Interviewer: The target is an Ig-like domain repeat protein from an unclassified Amycolatopsis, possibly just one domain of it: MLTTALLLGFSPAAIAASEGSLSVQPARGATGAQVEVRIVCPEEQPFHFRPLLPVESTALAVSGAVDPLRSTADLPATVRTVPPGRYSVSVRCEGRGGNGLIAYRTLTTTFTVVPKTTAPSTPPPKKPQVPRVPRGGVATGDGTFSAIR

The starting nanobody, numbered sequentially like the target, is: DVQLVESGGGSVQAGGSLRLSCAASGKISSKYLLGWFRQAPGKEREGVAAGYFTPDLLYYADSVKGRFTVSLDNAENTVYLQMNSLKPEDTALYYCAAMEVRVVGPSVSFVVDYWGQGTQVTVSS

This is the structural model for those sequences.
Amino acid sequence: MLTTALLLGFSPAAIAASEGSLSVQPARGATGAQVEVRIVCPEEQPFHFRPLLPVESTALAVSGAVDPLRSTADLPATVRTVPPGRYSVSVRCEGRGGNGLIAYRTLTTTFTVVPKTTAPSTPPPKKPQVPRVPRGGVATGDGTFSAIR
Amino acid sequence: DVQLVESGGGSVQAGGSLRLSCAASGKISSKYLLGWFRQAPGKEREGVAAGYFTPDLLYYADSVKGRFTVSLDNAENTVYLQMNSLKPEDTALYYCAAMEVRVVGPSVSFVVDYWGQGTQVTVSS
Repeated sequence: MLTTALLLGFSPAAIAASEGSLSVQPARGATGAQVEVRIVCPEEQPFHFRPLLPVESTALAVSGAVDPLRSTADLPATVRTVPPGRYSVSVRCEGRGGNGLIAYRTLTTTFTVVPKTTAPSTPPPKKPQVPRVPRGGVATGDGTFSAIR
Repeated sequence: DVQLVESGGGSVQAGGSLRLSCAASGKISSKYLLGWFRQAPGKEREGVAAGYFTPDLLYYADSVKGRFTVSLDNAENTVYLQMNSLKPEDTALYYCAAMEVRVVGPSVSFVVDYWGQGTQVTVSS
């Protein structure tokens, strides 16, 4: 009872921001697409972490500037011309303690470059009645997705 | 039981570089940072740099920022200190340590559970 009331008094950032986060919205895009990179540095007293550019990625050209007084940033990015695939995205957060101590937190995420598509219609399934048999719990790495396209 | 063995100390001229190594024996709990302290003659022992084996979090003293780099190699159970642009005030006995972080108000302190024996670094003018 009292614990629930105390939890309602907590800021949502105290839980979600303790480790920080890095995200790309949308997390997938074709060459030339516009996406947004959101940086949320950890809120670990006493460090007052701030984003430290650059955002490192071979797949994203990130632009814009950070506000040195804020622990968060939303930065525009353009998907570079690279082969389709998964790419890492990383950024550092820098914080200063009250006792002459500096901390660095590295945040990482991934972004998927997809082929440019000319939105073709999906053909109807040609192989009805072949059940998907969930007998192996482990998918091997060949074609990591299930057989349905 | 953890034992820490430092190596790589020595003498260099100002502006030079040294690399310290600290090999840890035994299993090190994931709650520990490994890192480096130093003590110059007549001064108190002070933290220099530290991190976890999963190095998403590193700590440095402001006085060594940009000159020293701490790194950790989980496969070799070893922590390193790359010291560049050395100054005479970096002269000290350097200790490897395994420690926990404690935050008290605006202050961060390190609670050391294991110390190495130390390795001397001397930087001449």

Designer: Every structure and binding effect here is computed, with nothing measured.

Interviewer: Can the nanobody with p.Asp56Pro/p.Leu58Thr out-bind its parent, the starting design?

Designer: No, it is predicted to fall short. These CDR2 mutations remove a charge and make a hydrophobic position polar. Neither design has a reliable placement on the target, so contacts cannot explain the loss.

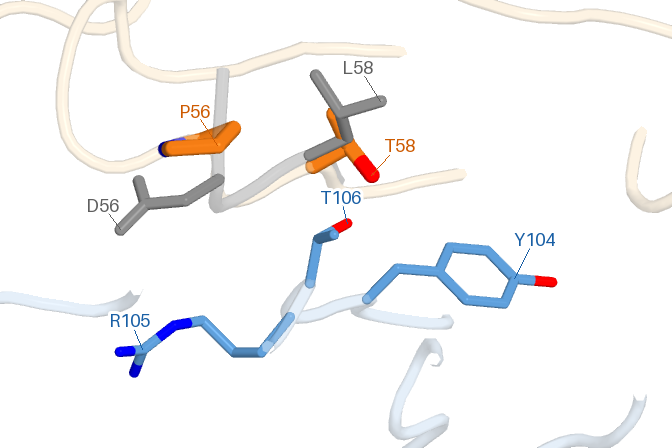
Mutations p.Asp56Pro/p.Leu58Thr, old side chains gray and new ones orange, with target Tyr104, Arg105 and Thr106 in blue. Here and below, any dashes link polar atoms that lie close in one sampled model; only those that persist from model to model count as bonds in the text.

Interviewer: Does p.Ser107Asn/p.Phe110Ser improve affinity?

Designer: No, predicted affinity drops. CDR3 gains an amide and loses an aromatic ring, and the pose remains uncertain.

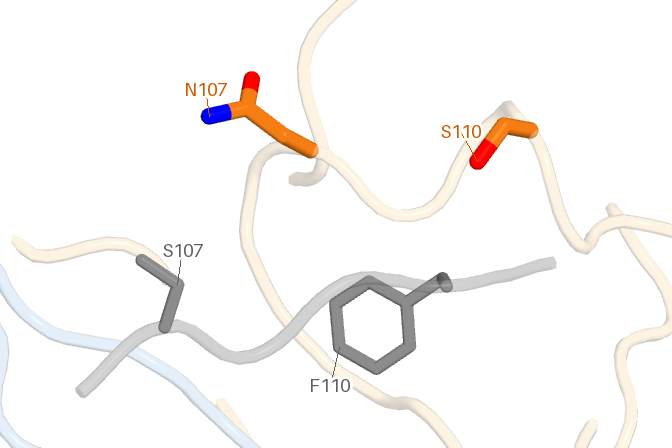
Mutations p.Ser107Asn/p.Phe110Ser, with no target residue close enough to draw.

Interviewer: In which direction does p.Tyr59Gly/p.Gly105Asn push binding?

Designer: Downward, in the model. CDR2 gives up a large aromatic side chain and CDR3 a flexible glycine, with no dependable contacts to interpret.

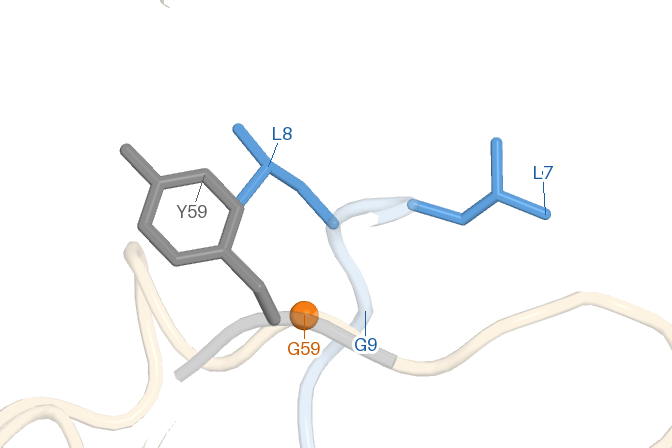
Mutation p.Tyr59Gly with target Leu7, Leu8 and Gly9.

Interviewer: Should p.Leu57Met/p.Pro106Leu bind worse than the parent?

Designer: Yes, it is expected to. Methionine is a more flexible side chain for CDR2, and losing proline frees the CDR3 backbone, but where either sits on the target is unresolved.

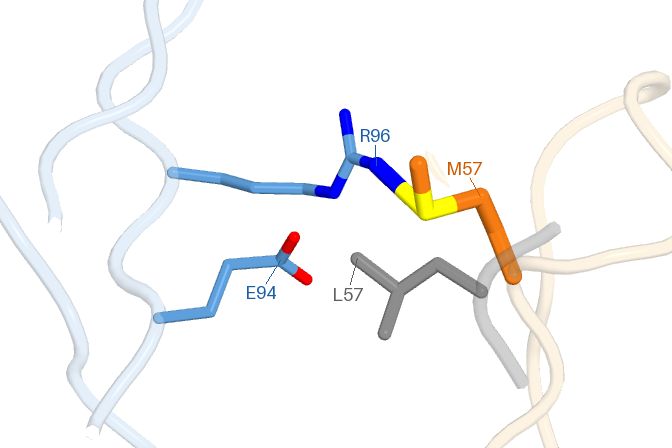
Mutation p.Leu57Met with target Glu94 and Arg96.

Interviewer: True or false: p.Asp56Pro/p.Leu58Thr/p.Pro106Asn would favor binding.

Designer: False; it is predicted to disfavor binding. Adding a polar CDR3 residue to the earlier CDR2 pair still yields no convincing pose.

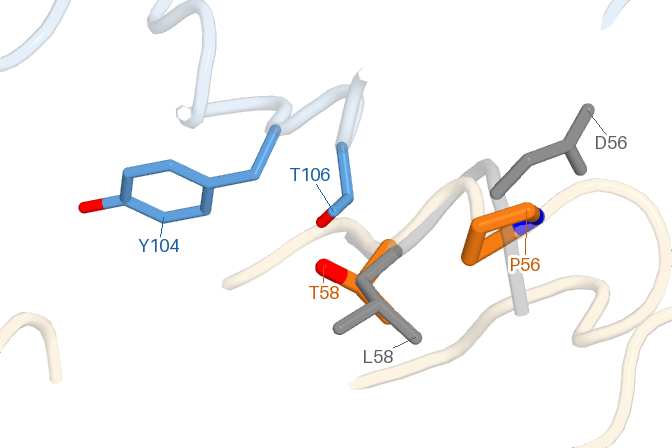
Mutations p.Asp56Pro/p.Leu58Thr with target Tyr104 and Thr106.

Interviewer: Can p.Tyr59Trp/p.Ser107Val out-bind the parent?

Designer: No, its computed binding is weaker. CDR2 and CDR3 both gain hydrophobic bulk without finding a definite site.

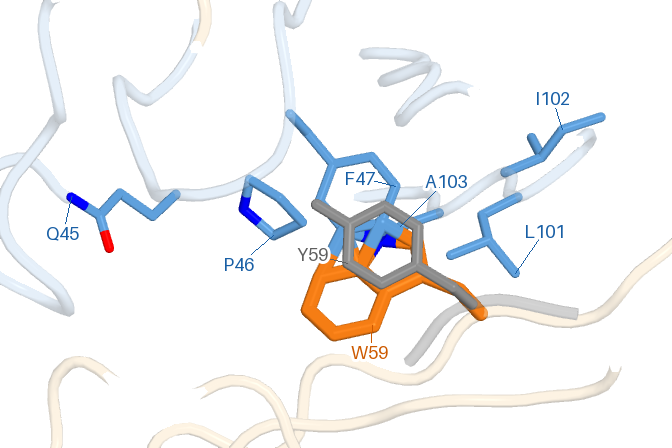
Mutation p.Tyr59Trp with target Pro46, Phe47, Leu101 and Ala103.

Interviewer: Does p.Tyr59Gln/p.Phe110Tyr improve affinity?

Designer: No, modelled affinity falls. An amide replaces the CDR2 ring and the CDR3 ring gains a hydroxyl. The placement is too doubtful to suggest a cause.

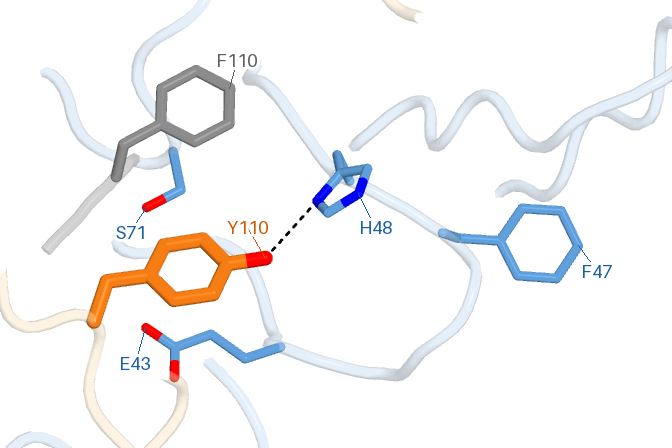
Mutation p.Phe110Tyr with target Glu43, Phe47, His48 and Ser71.

Interviewer: Which way does p.Leu33Ala/p.Asp56Pro/p.Pro106Gly push binding?

Designer: Predicted binding stays about level. Trimming a CDR1 side chain, stiffening CDR2 and loosening CDR3 leave the pose unsettled. The starting design remains the parent.

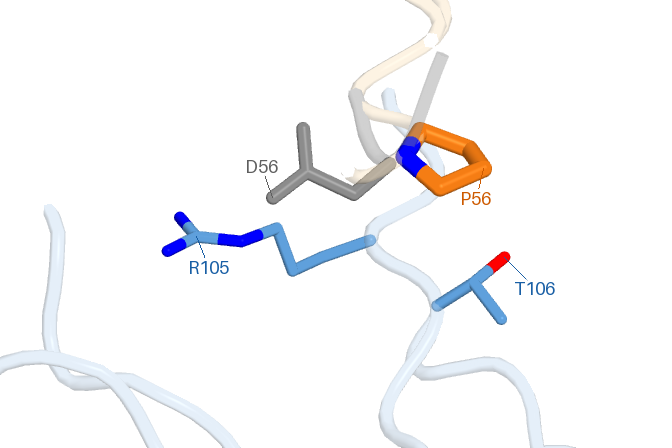
Mutation p.Asp56Pro with target Arg105 and Thr106.

Interviewer: Should p.Pro55Glu/p.Asp56Pro bind worse than the parent?

Designer: No, it is predicted to bind better, and becomes the parent. The proline and the acidic residue in CDR2 effectively trade places, and a credible pose appears. Binder Glu55 forms a salt bridge with target Arg105, while binder Pro56 makes a backbone hydrogen bond with target Thr106.

Plausibly, the acid complements this strand's positive charge while proline holds the backbone ready to pair. Earlier designs containing Pro56 bring no gain, but neither mutation is tested alone, so the credit stays with the pair.

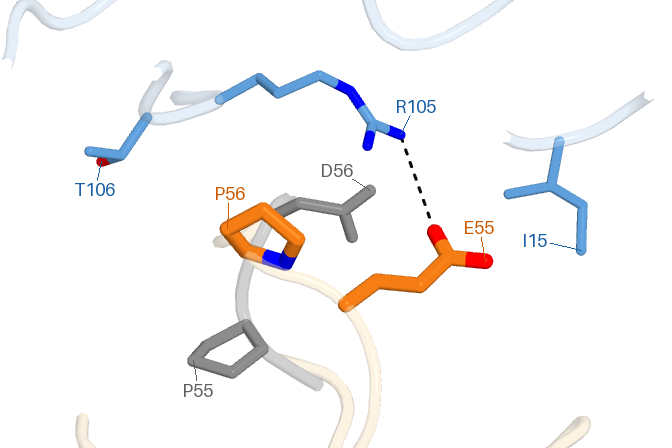
Mutations p.Pro55Glu/p.Asp56Pro with target Ile15, Arg105 and Thr106.

Interviewer: True or false: relative to this parent, p.Pro106Phe/p.Phe110Leu would favor binding.

Designer: False; predicted binding is far worse. In the parent, binder Pro106 grazes target Pro46, and binder Phe110 rests against target Leu101. The new design loses its defined pose. Added bulk at 106, the missing ring at 110, or both could be responsible.

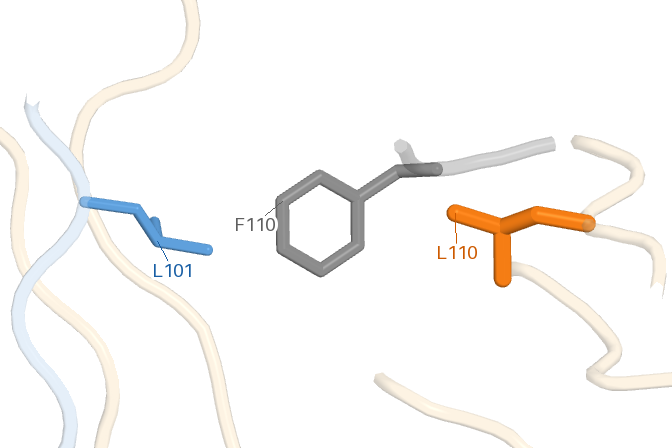
Mutation p.Phe110Leu with target Leu101.

Interviewer: Can p.Pro56Phe/p.Phe110Ile out-bind the parent?

Designer: No, it falls far short in the prediction, with no trustworthy pose. It replaces both the proline bonded to target Thr106 and the ring against target Leu101. Hydrophobicity alone may be insufficient at binder position 110, although both aliphatic replacements come with the loss of a proline.

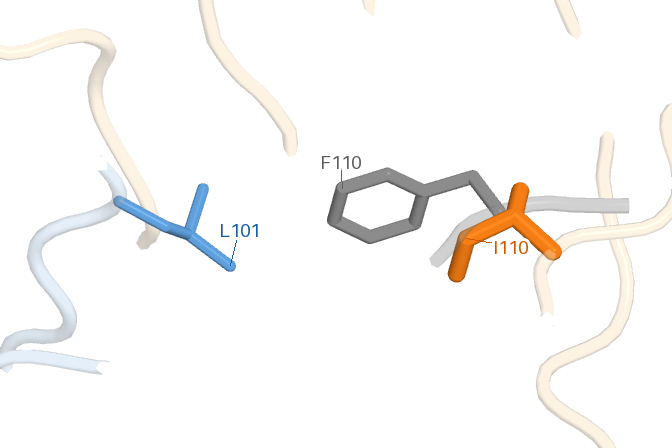
Mutation p.Phe110Ile with target Leu101.

Interviewer: Does p.Pro56Trp/p.Leu58Phe/p.Tyr59Asp improve affinity?

Designer: No, predicted affinity drops sharply. The parent's Pro56 and Leu58 pair through their backbones with target Thr106 and Tyr104, while its Tyr59 covers target Phe47, Leu101 and Ala103. The new design cannot be placed reliably. Aspartate probably suits that hydrophobic patch poorly, though the two new aromatics could also disturb the pairing.

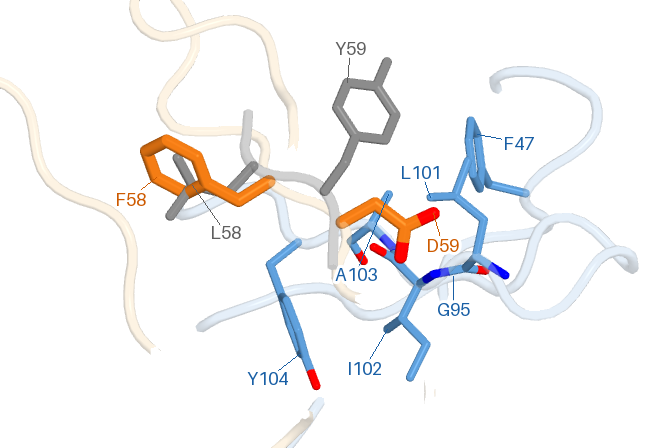
Mutations p.Leu58Phe/p.Tyr59Asp with target Phe47, Leu101, Ala103 and Tyr104.

Interviewer: In which direction does p.Leu58Thr/p.Pro106Val push binding?

Designer: Upward, by prediction, and both mutations carry forward. Binder Thr58 keeps the backbone bond to target Tyr104, and binder Val106 brushes target Gly97 as well as Pro46. The pose shifts, and binder Pro56 now also packs against target Thr106.

Threonine's beta-branched shape favors extended backbones, which may help strand pairing. It also appears in two earlier losing designs without Glu55, so any benefit may depend on context.

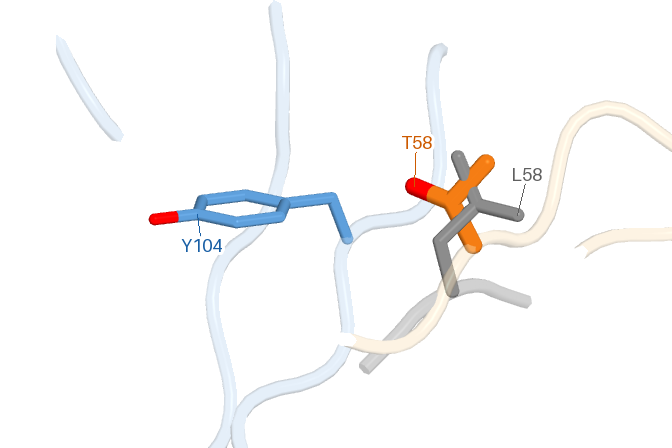
Mutation p.Leu58Thr with target Tyr104.

Interviewer: Should p.Tyr32Gln/p.Val101Lys/p.Val106Gly bind worse than that parent?

Designer: No, it is expected to bind better, and becomes the new parent. In CDR3, Val101 has no lasting target contact, whereas Lys101 forms a salt bridge with Glu44 in a target loop as the pose shifts. Binder Gly106 only skims target Pro46, and CDR1 position 32 makes no consistent contact before or after. The new charge pair is the likeliest explanation, but the three mutations are not separated.

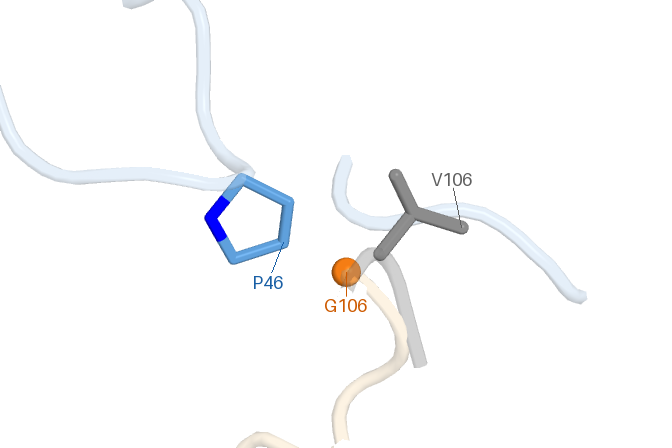
Mutation p.Val106Gly with target Pro46.

Interviewer: True or false: p.Pro56Gly/p.Ser107Gln would favor binding.

Designer: False; modelled binding weakens. Binder Gly56 retains the backbone bond to target Thr106 but loses proline's packing there. In the shifted pose, binder Gln107 lightly contacts target Gly98 and Asn99, where serine has no regular partner. This suggests proline offers useful shape or rigidity, though glutamine could share the blame.

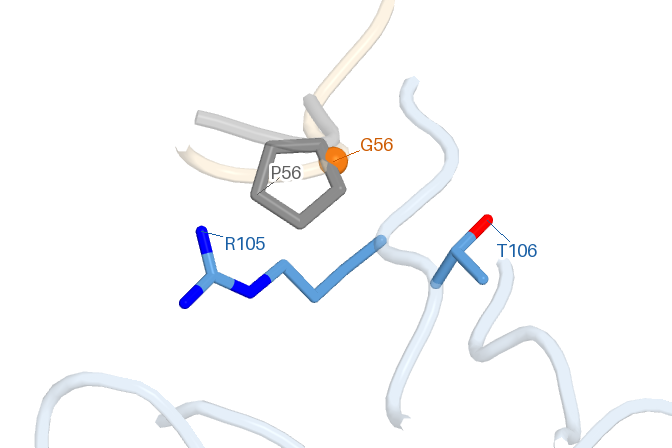
Mutation p.Pro56Gly with target Arg105 and Thr106.

Interviewer: Can p.Leu57Phe/p.Tyr59Arg/p.Lys101Arg out-bind the parent?

Designer: No, predicted binding is much weaker, and no clear pose survives. The parent's Leu57 lies against target Arg105, its Tyr59 covers the hydrophobic patch, and its Lys101 pairs with target Glu44. Arginine at 101 preserves the charge, so I suspect the new charge at 59 or the larger side chain at 57.

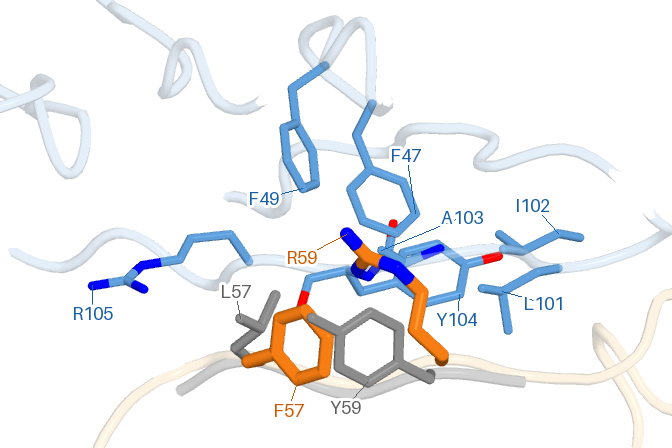
Mutations p.Leu57Phe/p.Tyr59Arg with target Phe47, Phe49, Leu101, Ala103 and Arg105.

Interviewer: Does p.Glu55Gln/p.Leu57Val improve affinity?

Designer: No, computed affinity drops. Binder Gln55 loses the salt bridge to target Arg105 and finds no stable substitute, while binder Val57 still packs against that arginine in a shifted pose. Glutamine is about glutamate's size but neutral, which points to the charge mattering, although the shorter valine may contribute.

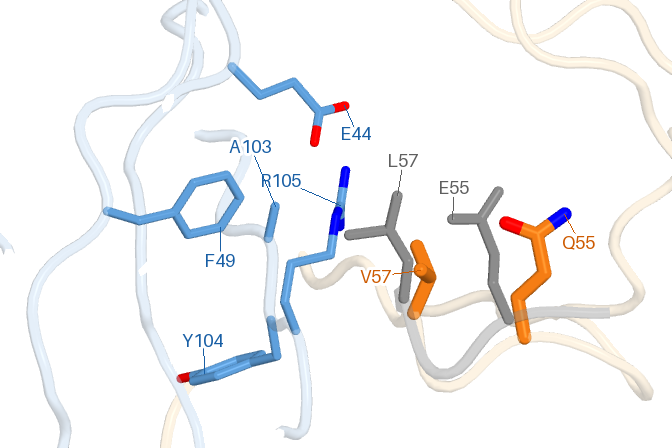
Mutations p.Glu55Gln/p.Leu57Val with target Glu44, Phe49, Tyr104 and Arg105.

Interviewer: Which design is best overall?

Designer: The one carrying p.Tyr32Gln/p.Pro55Glu/p.Asp56Pro/p.Leu58Thr/p.Val101Lys/p.Pro106Gly. It is predicted to bind far better than the start, with moderate confidence in its interface: DVQLVESGGGSVQAGGSLRLSCAASGKISSKQLLGWFRQAPGKEREGVAAGYFTEPLTYYADSVKGRFTVSLDNAENTVYLQMNSLKPEDTALYYCAAMEKRVVGGSVSFVVDYWGQGTQVTVSS

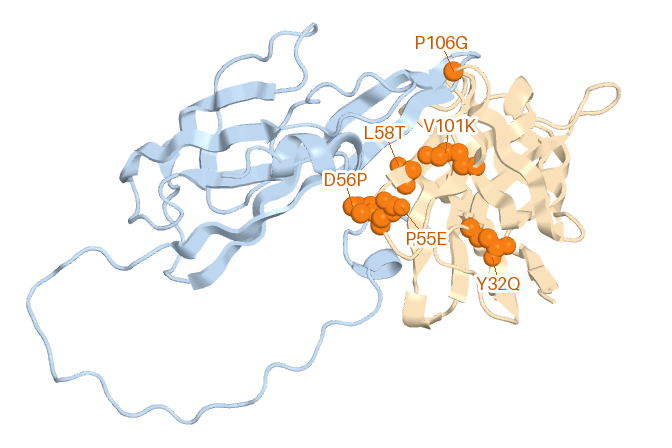
The whole final complex, target pale blue and binder pale orange, with side chains that differ from the start as orange spheres.

Interviewer: What does this target want from a binder?

Designer: The predictions favor backbone pairing along a target strand and its adjoining loop. Binder Pro56, Thr58, Tyr60 and Asp62 hydrogen-bond with target Thr106, Tyr104, Ile102 and Gly100, respectively.

Beside that, they favor aromatic and hydrophobic cover. Binder Tyr59, Val108 and Phe110 share the patch formed by target Pro46, Phe47, Leu101 and Ala103, while binder Leu57 and Tyr60 lean on target Arg105 and Tyr104.

They also favor complementary charges: an acid at binder position 55 for target Arg105, and lysine at binder position 101 for target Glu44. The binder's unmutated framework residues Asp62 and Lys65 pair with target Arg96 and Glu94, although Lys65 also lies near the like-charged Arg96.

On the binder, the predictions argue against neutralizing Glu55, replacing Pro56, putting a charge at 59 or removing the ring at 110. Each of those warnings is inferred from mutations made in combination.